# Designing a nanobody against bacterial acylphosphatase

Target, bacterial acylphosphatase: MAEVAFEVLVTGRVQGVWFRQSTCDQARVEGVLGWVRNLPDGNVAAWLQGEDAAVERLHDWLHSGPPQARVDEVRAQARRPDPDLESFEIRD

Starting nanobody, numbered sequentially along the chain: QLQLVESGGGLVQAGGSMRLSCAASGTYILYAMGWHRQAPGKQRELVAKIRYGTTRYDDSVKGRFTISRDNTKNTVYLQMNSLKVEDTAVYYCAAILSPYNLTTYWGQGTQVTVSS

A model of the two together, with the target as the first chain:
């Protein structure tokens, strides 16, 4: 199975704007596995894993985010897929 | 190091056409290139993207805009036809160097203004 995985950092005004829930909703629509969480520094971290085109679409969406967000940067680094992931979840 | 220079923006009447160009510095072939736009008071949104020759478009521009790429010049183009006032925005070139690091590099932006 040809999966890709990315560890992602999103910077900007991205907390307190429904970013995590919106990301989770988009991930489930695209069939992407992983997680999204707020970081103490105000950024959002995520793990995006799945089929190449689906992960690409979610990554592209992250540059916009939900309407209340201001996304400054999305950094995404390729990682080895995590075989234990079964869903996309919000983590704290 | 990677620099993106947009050109071709300006003022055009509704129904008209305009072609944007974006040249990337360097000699390597970029993983993906595309265009985003940001209208006043709105979020920046993907307009069109080309990756390995596969194209994707925002629904609002399908059938009117065409993205193309010249790998020999590291240049991406956006042909915009049947322009509407709603297409008024700053258009930003975007590029991704590598499939392993999807960090996006941005141009300075070029203004497109569509008058009625």
């Amino acid at each position: 199975m040809a999966e890709v995985a990315f560890e992602v950092l999103v910077t900007g005004r991205v907390q307190g704007v429904w970013f995590r829930q919106s990301t989770c909703d988009q991930a489930r629509v695209e069939g992407v596995l992983g997680w999204v969480r707020n970081l103490p520094d105000g950024n959002v971290a995520a793990w995006l894993q799945g089929e190449d085109a689906a992960v690409e679409r979610l990554h592209d969406w992250l540059h916009s985010g939900p309407p209340q967000a201001r996304v400054d940067e999305v950094r995404a680094q390729a990682r080895r897929p995590d075989p234990d992931l079964e869903s996309f979840e919000i983590r704290d | 190091q990677l620099q993106l220079v947009e050109s071709g923006g300006g003022l055009v009447q509704a129904g008209g056409s305009m072609r944007l160009s974006c040249a990337a510095s360097g000699t390597y072939i970029l993983y993906a290139m595309g265009w985003h736009r940001q209208a006043p008071g709105k979020q920046r949104e993907l307009v069109a993207k080309i990756r390995y020759g596969t194209t994707r478009y925002d629904d609002s521009v399908k059938g009117r805009f065409t993205i193309s790429r010249d790998n020999t010049k590291n240049t991406v183009y956006l042909q915009m036809n049947s322009l509407k006032v709603e297409d008024t925005a700053v258009y930003y070139c975007a590029a991704i160097l590598s499939p392993y690091n999807l960090t996006t590099y941005w141009g300075q932006g070029t203004q497109v203004t569509v008058s009625s």

Every structure and every effect on binding below is a computed estimate, presumably reasonable but never measured.

## 1. L102->F

Binder L102, in CDR3, rests against target F6, H59 and A76, and its backbone hydrogen bonds to H59 and the A76 backbone. Is the L102->F mutant likely to gain or lose affinity?

Prediction: Likely to lose a great deal, so the starting sequence remains the working design. The mutant cannot be placed reliably on the target. A rigid aromatic ring may fit poorly where leucine sits.

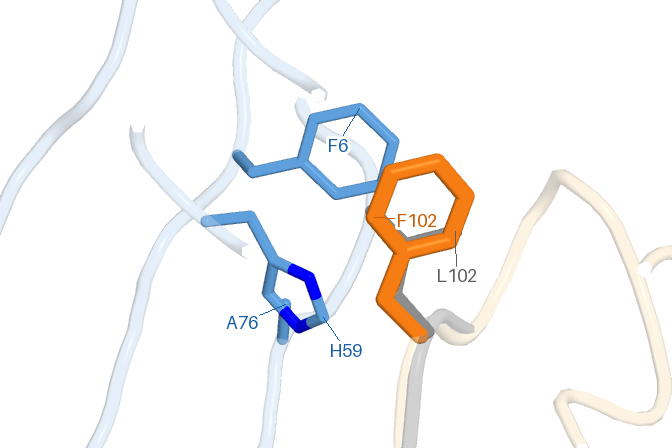
L102->F beside target F6, H59 and A76, with the old side chain gray, the new one orange and target residues blue. The close-ups each come from a single predicted structure, whose polar contacts are dashed; only those that persist from model to model count as bonds in the text.

## 2. L102->Y

Tyrosine replaces the same leucine next to target F6, H59 and A76. Can you tell whether L102->Y loses or gains affinity relative to the working design?

Prediction: It is expected to lose heavily. No dependable binding arrangement emerges. Tyrosine adds a hydroxyl to phenylalanine's bulk and probably has the same trouble fitting.

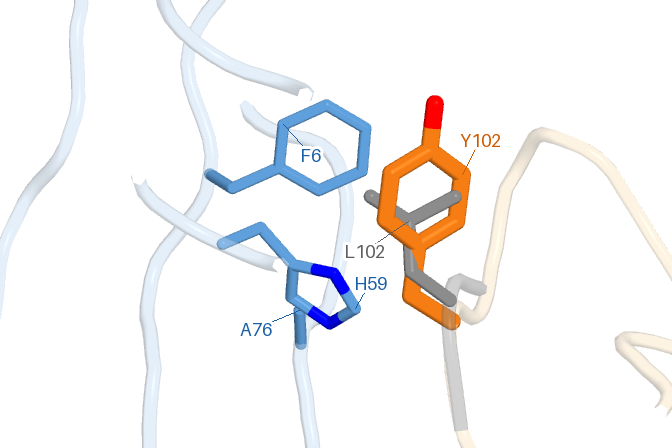
L102->Y with target F6, H59 and A76.

## 3. L102->N

Asparagine is polar but close in size to the leucine that meets target F6, H59 and A76. For binding, is L102->N an upgrade or a downgrade?

Prediction: A large downgrade, with the binder's placement left uncertain. Similar size appears insufficient, which suggests that this patch also needs a hydrophobic partner.

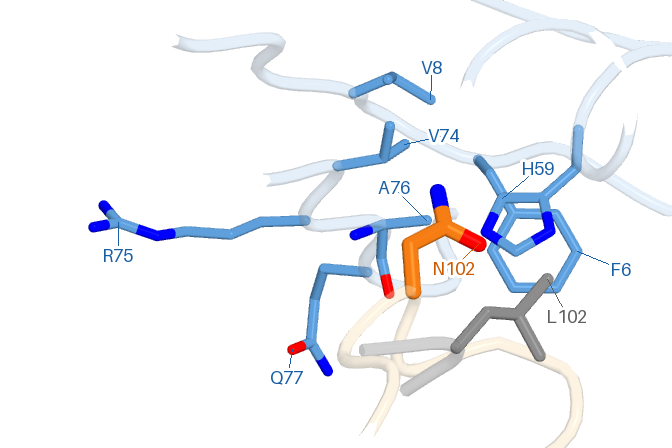
L102->N laid onto the earlier design's pose, among target residues including F6, V8, H59 and A76.

## 4. N101->E

Binder N101, in CDR3, hydrogen bonds to target Q77. Would you estimate that N101->E improves, impairs or maintains binding?

Prediction: Likely improves, and the swap enters the working design. E101 gives up the hydrogen bond and only grazes target A76 and Q77, so its direct contacts do not explain the gain.

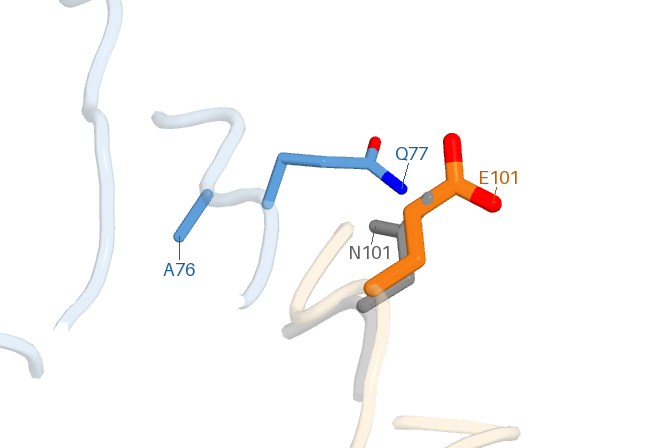
N101->E near target A76 and Q77.

## 5. Y100->P

Binder Y100, in CDR3, lies against target A78, and their backbones share a hydrogen bond. Is Y100->P likely to raise or lower affinity?

Prediction: Likely to lower it sharply. P100 keeps the backbone bond but loses the packing against A78. Binder L102 also loses its contacts with target H59, although binder T104 settles against target H63. Proline may bend the loop unfavorably as well as removing a useful ring.

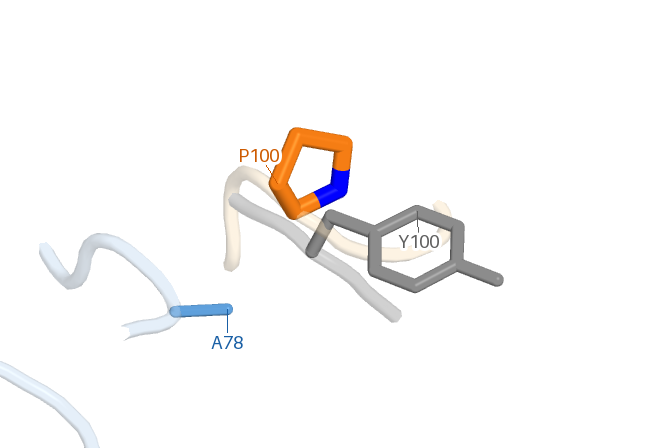
Y100->P next to target A78.

## 6. R51->Y

Binder R51, in CDR2, forms salt bridges with target helix residues D52 and E56, and leans on E56. Does R51->Y lose or gain affinity against the working design?

Prediction: It should lose a great deal. The model finds no convincing complex. Neutral tyrosine can hydrogen bond, but probably cannot replace arginine's attraction to two acidic side chains.

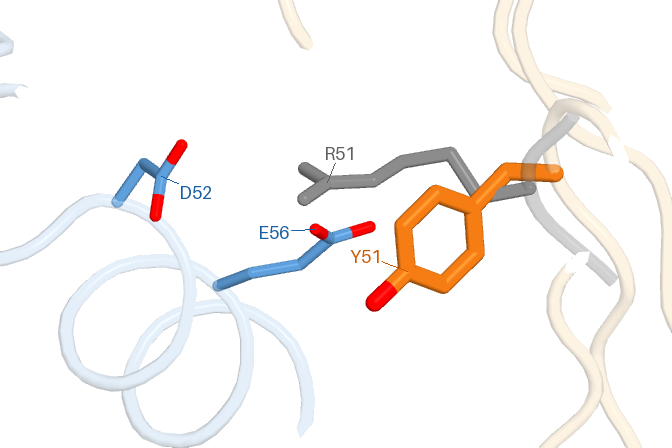
R51->Y with target D52 and E56.

## 7. Y100->M/E101->H/T103->R

Three CDR3 residues change together. Y100 has packing and a backbone bond with target A78, E101 brushes target A76 and Q77, and T103 only just reaches target E73, V74 and R75. Is Y100->M/E101->H/T103->R an upgrade or a downgrade?

Prediction: A large downgrade, and none of the swaps is kept. The modelled complex is too uncertain to show new contacts, and this mutant alone cannot tell us which swap does the harm.

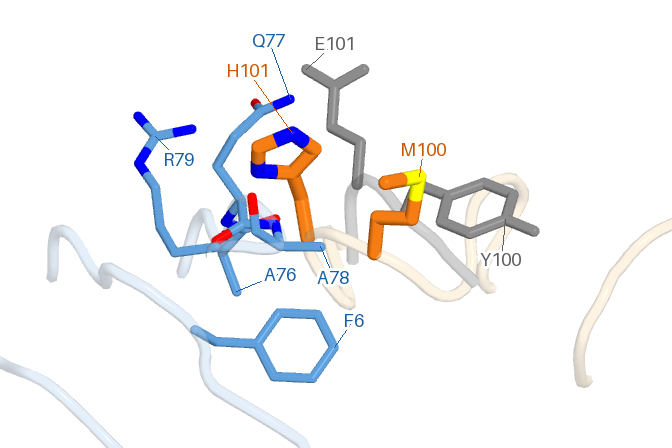
The Y100->M/E101->H swaps laid onto the earlier design's pose, with target F6, A76, Q77, A78 and R79.

## 8. R51->L

Leucine replaces the CDR2 arginine that pairs with target D52 and E56. Does R51->L improve, impair or maintain binding?

Prediction: Likely impairs it severely. The binder has no well-defined position on the target. Leucine offers hydrocarbon for packing but no charge, so the missing salt bridges are a plausible cause.

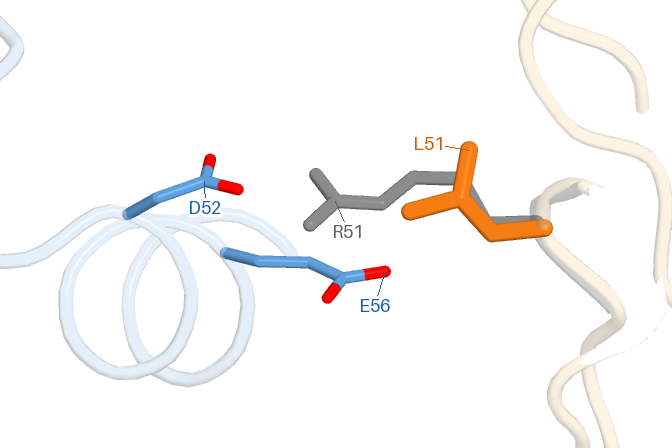
R51->L laid onto the earlier design's pose, beside target D52 and E56.

## 9. T103->R

Binder T103 makes only glancing contact with target strand residues E73, V74 and R75. Is T103->R on its own likely to gain or lose affinity?

Prediction: Likely to gain, and it joins N101->E in the working design. R103 forms a salt bridge with target E73 and lies along target R75. These contacts seem to outweigh both the nearby positive charge of R75 and the loss of binder L102's backbone bond to target H59. The setback in mutant 7 therefore probably comes from its other swaps or from the combination.

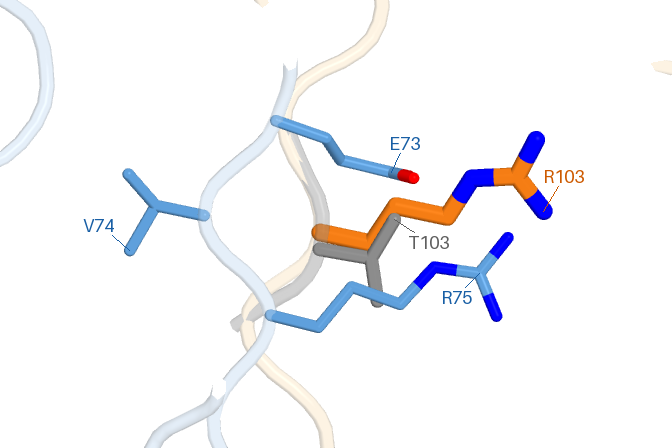
T103->R alongside target E73, V74 and R75.

## 10. Y100->P

With R103 now present, proline again replaces the binder tyrosine that rests on target A78 and bonds to its backbone. Can you say whether Y100->P loses or gains affinity in this setting?

Prediction: It is expected to lose heavily again. The P100 backbone bonds to target Q77 and A78, and binder T104 gains packing against target H63. However, position 100 no longer nestles against A78, nor binder L102 against target H59. Both proline mutants lose this packing, suggesting that backbone bonds cannot make up for it.

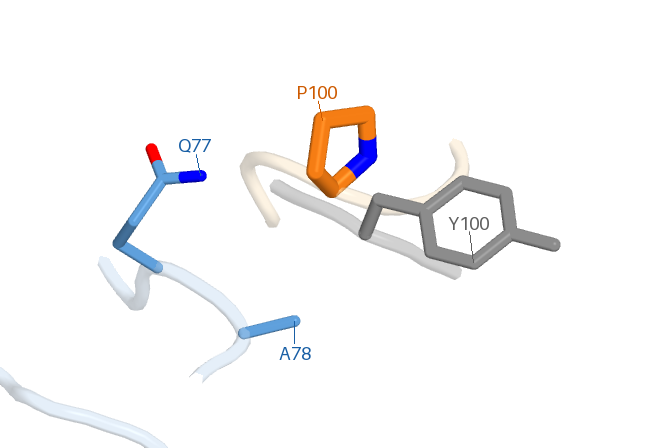
Y100->P with target Q77 and A78.

## 11. P99->T

Binder P99, in CDR3, only skims target F6 and A78. For binding, is P99->T an upgrade or a downgrade?

Prediction: A downgrade. T99 has no lasting contact, binder Y100 loses its backbone bond and packing with target A78, and binder K49 loses packing with target E56. New contacts from binder Q43, E101 and T104 to target G65, R75 and H63, respectively, do not compensate. Proline's rigidity may help hold its neighbor Y100 in place.

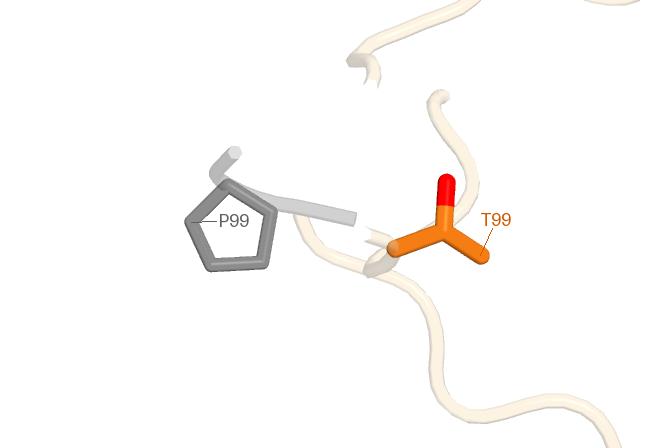
P99->T with the old binder laid onto the new pose and no target residue close enough to draw.

## 12. R56->S

Binder R56, in CDR2, forms a salt bridge with target D60 and rests against target R57. Would you expect R56->S to improve, impair or maintain binding?

Prediction: Likely impairs it greatly. S56 makes no consistent contact with the target. Serine is presumably too short to reach the helix, and it has no charge to offer D60.

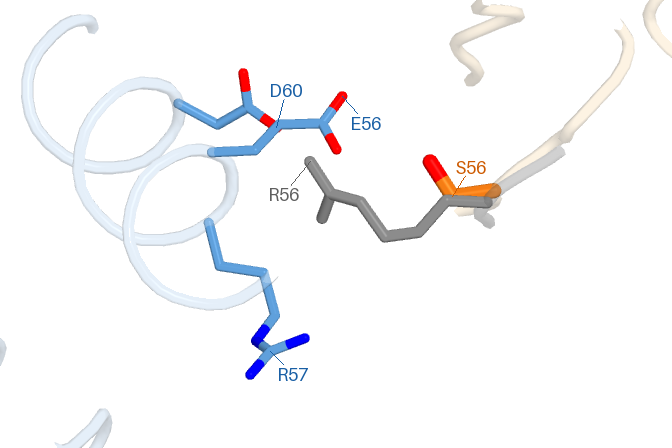
Binder R56->S near target E56, R57 and D60.

## 13. E101->K

Binder E101 lightly touches target A76 and Q77, and lysine reverses its charge. Is E101->K likely to gain or lose affinity?

Prediction: Likely neither; affinity probably holds, and the working design keeps E101. K101 lies against target Q77. Since opposite charges fare about equally, negative charge is unlikely to be the whole reason for the gain in mutant 4.

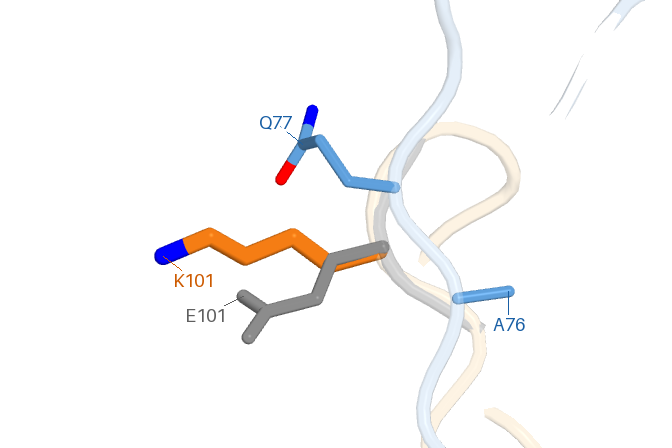
E101->K beside target A76 and Q77.

## 14. L30->F/A32->S/Y52->G

Binder L30 and A32 sit in CDR1 and Y52 in CDR2, all without sustained target contact. Does L30->F/A32->S/Y52->G lose or gain affinity relative to the working design?

Prediction: It is expected to gain, and all three swaps are carried forward. The new residues also make no regular contact, but binder framework residue Q43 adds a hydrogen bond to the backbone of target G65. An indirect effect on the binder's shape or seating is possible, though no single swap can take the credit.

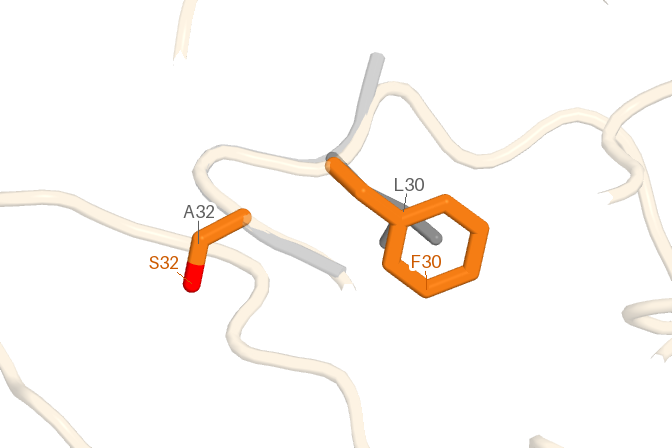
The L30->F/A32->S swaps, with no target residue near enough to draw.

## 15. I29->D

Binder I29, in CDR1, has no persistent contact with the target. Is I29->D, which trades a hydrophobic side chain for an acidic one, an upgrade or a downgrade?

Prediction: Neither; it is a sideways move, and I29 stays. D29 does not engage the target either, which may explain the tolerance. Binder Q43 loses its bond to the backbone of target A69 at no evident cost.

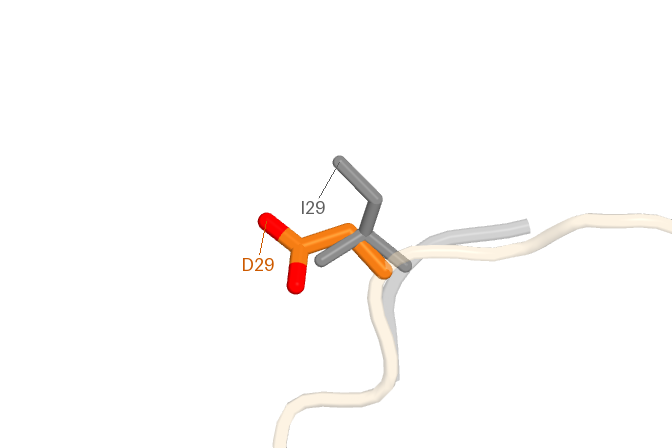
I29->D, with no target residue within drawing range.

## 16. R51->A

Alanine cuts binder R51, the salt bridge partner of target D52 and E56, down to a methyl group. Does R51->A improve, impair or maintain binding?

Prediction: Likely impairs it severely, leaving no trustworthy model of the complex. Aromatic, branched and small replacements have now all fared badly. Their shared lack of positive charge is the simplest explanation.

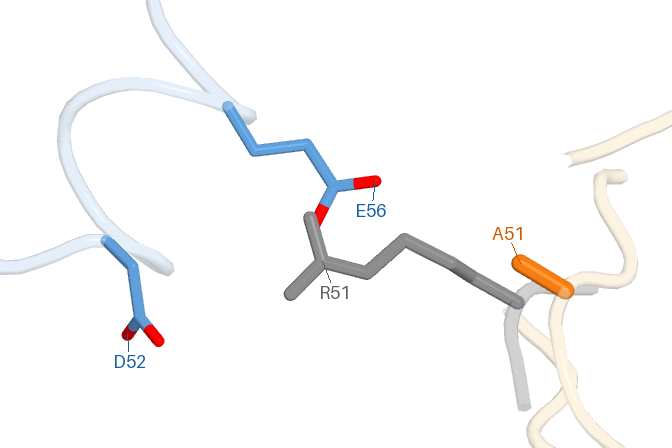
R51->A with target D52 and E56.

## 17. G53->A

Binder G53, in CDR2, makes no stable contact with the target. Is G53->A likely to raise or lower affinity?

Prediction: Likely neither, and the working design keeps G53. A53 also stays out of the interface, and the loop apparently has room for the extra methyl group.

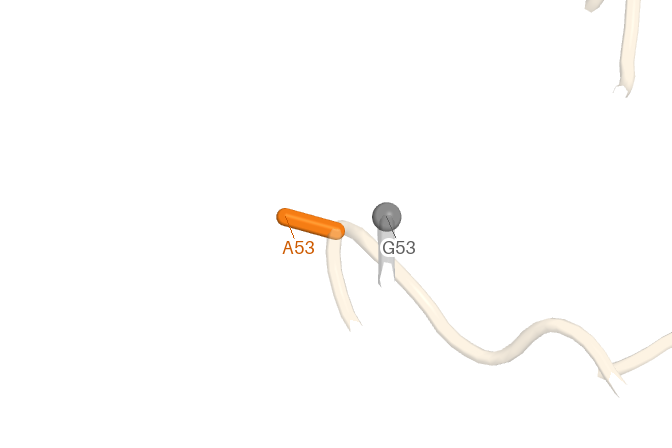
G53->A, with no target residue close enough to appear.

## 18. L102->Y

In the current working design, L102 still sits against target F6, H59 and A76 and shares a backbone bond with A76. Can you tell whether L102->Y loses or gains affinity here?

Prediction: It is expected to lose heavily, so leucine stays. This time Y102 keeps the same contacts, while binder Q43 loses its bond to the backbone of target G65. That small change hardly explains so large a drop, though a strained fit would agree with the earlier aromatic swaps at this position.

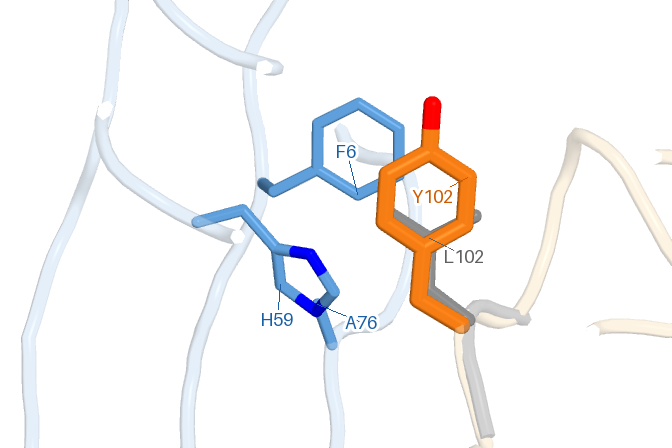
L102->Y among target F6, H59 and A76.

## What this target wants from a binder

The best design overall is mutant 14, which carries L30->F/A32->S/Y52->G/N101->E/T103->R. It is predicted to bind far better than the starting nanobody, and its interface is modelled with confidence.

Final sequence: QLQLVESGGGLVQAGGSMRLSCAASGTYIFYSMGWHRQAPGKQRELVAKIRGGTTRYDDSVKGRFTISRDNTKNTVYLQMNSLKVEDTAVYYCAAILSPYELRTYWGQGTQVTVSS

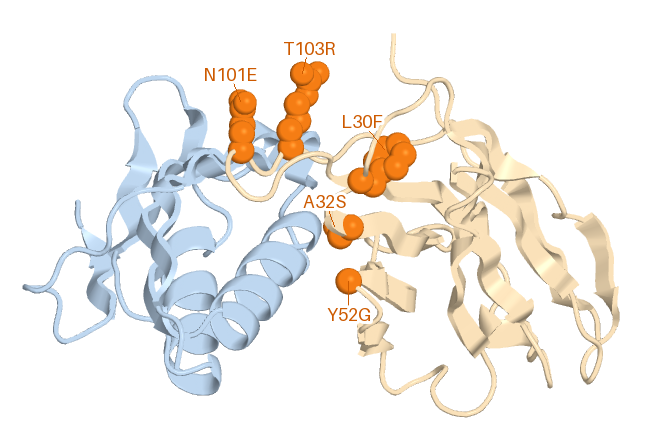
The whole final complex, with the target pale blue, the binder pale orange and the side chains that differ from the start as orange spheres.

The predictions favor long, positive CDR2 side chains facing the target's acidic helix. Binder R51 pairs with target D52 and E56, and binder R56 with target D60. Every neutral replacement tried at these two positions is very costly. Binder K49 also bridges to target E56 and D60, but is never varied.

In CDR3, the predictions favor a medium-sized, hydrophobic leucine at 102 against target F6, H59 and A76, and an arginine at 103 that reaches target E73. Binder Y100 and L102 pair their backbones with target A78 and A76, and binder P99 seems to support that arrangement. Position 101 is more tolerant: glutamate does better than asparagine, and lysine about as well as glutamate.

Other modelled contacts remain untested by swaps. Binder Q43 bonds to the target backbone at S64, G65, P66 and A69, while binder R44 meets target S64, binder L46 meets target D60, and binder T104 and W106 meet target H63. Residues outside the interface can matter too, since binder F30, S32 and G52 are favored as a group.

To preserve predicted binding, avoid removing the charge at binder positions 51 and 56, placing an aromatic ring or asparagine at 102, putting proline at 100, or trading the proline at 99 for threonine.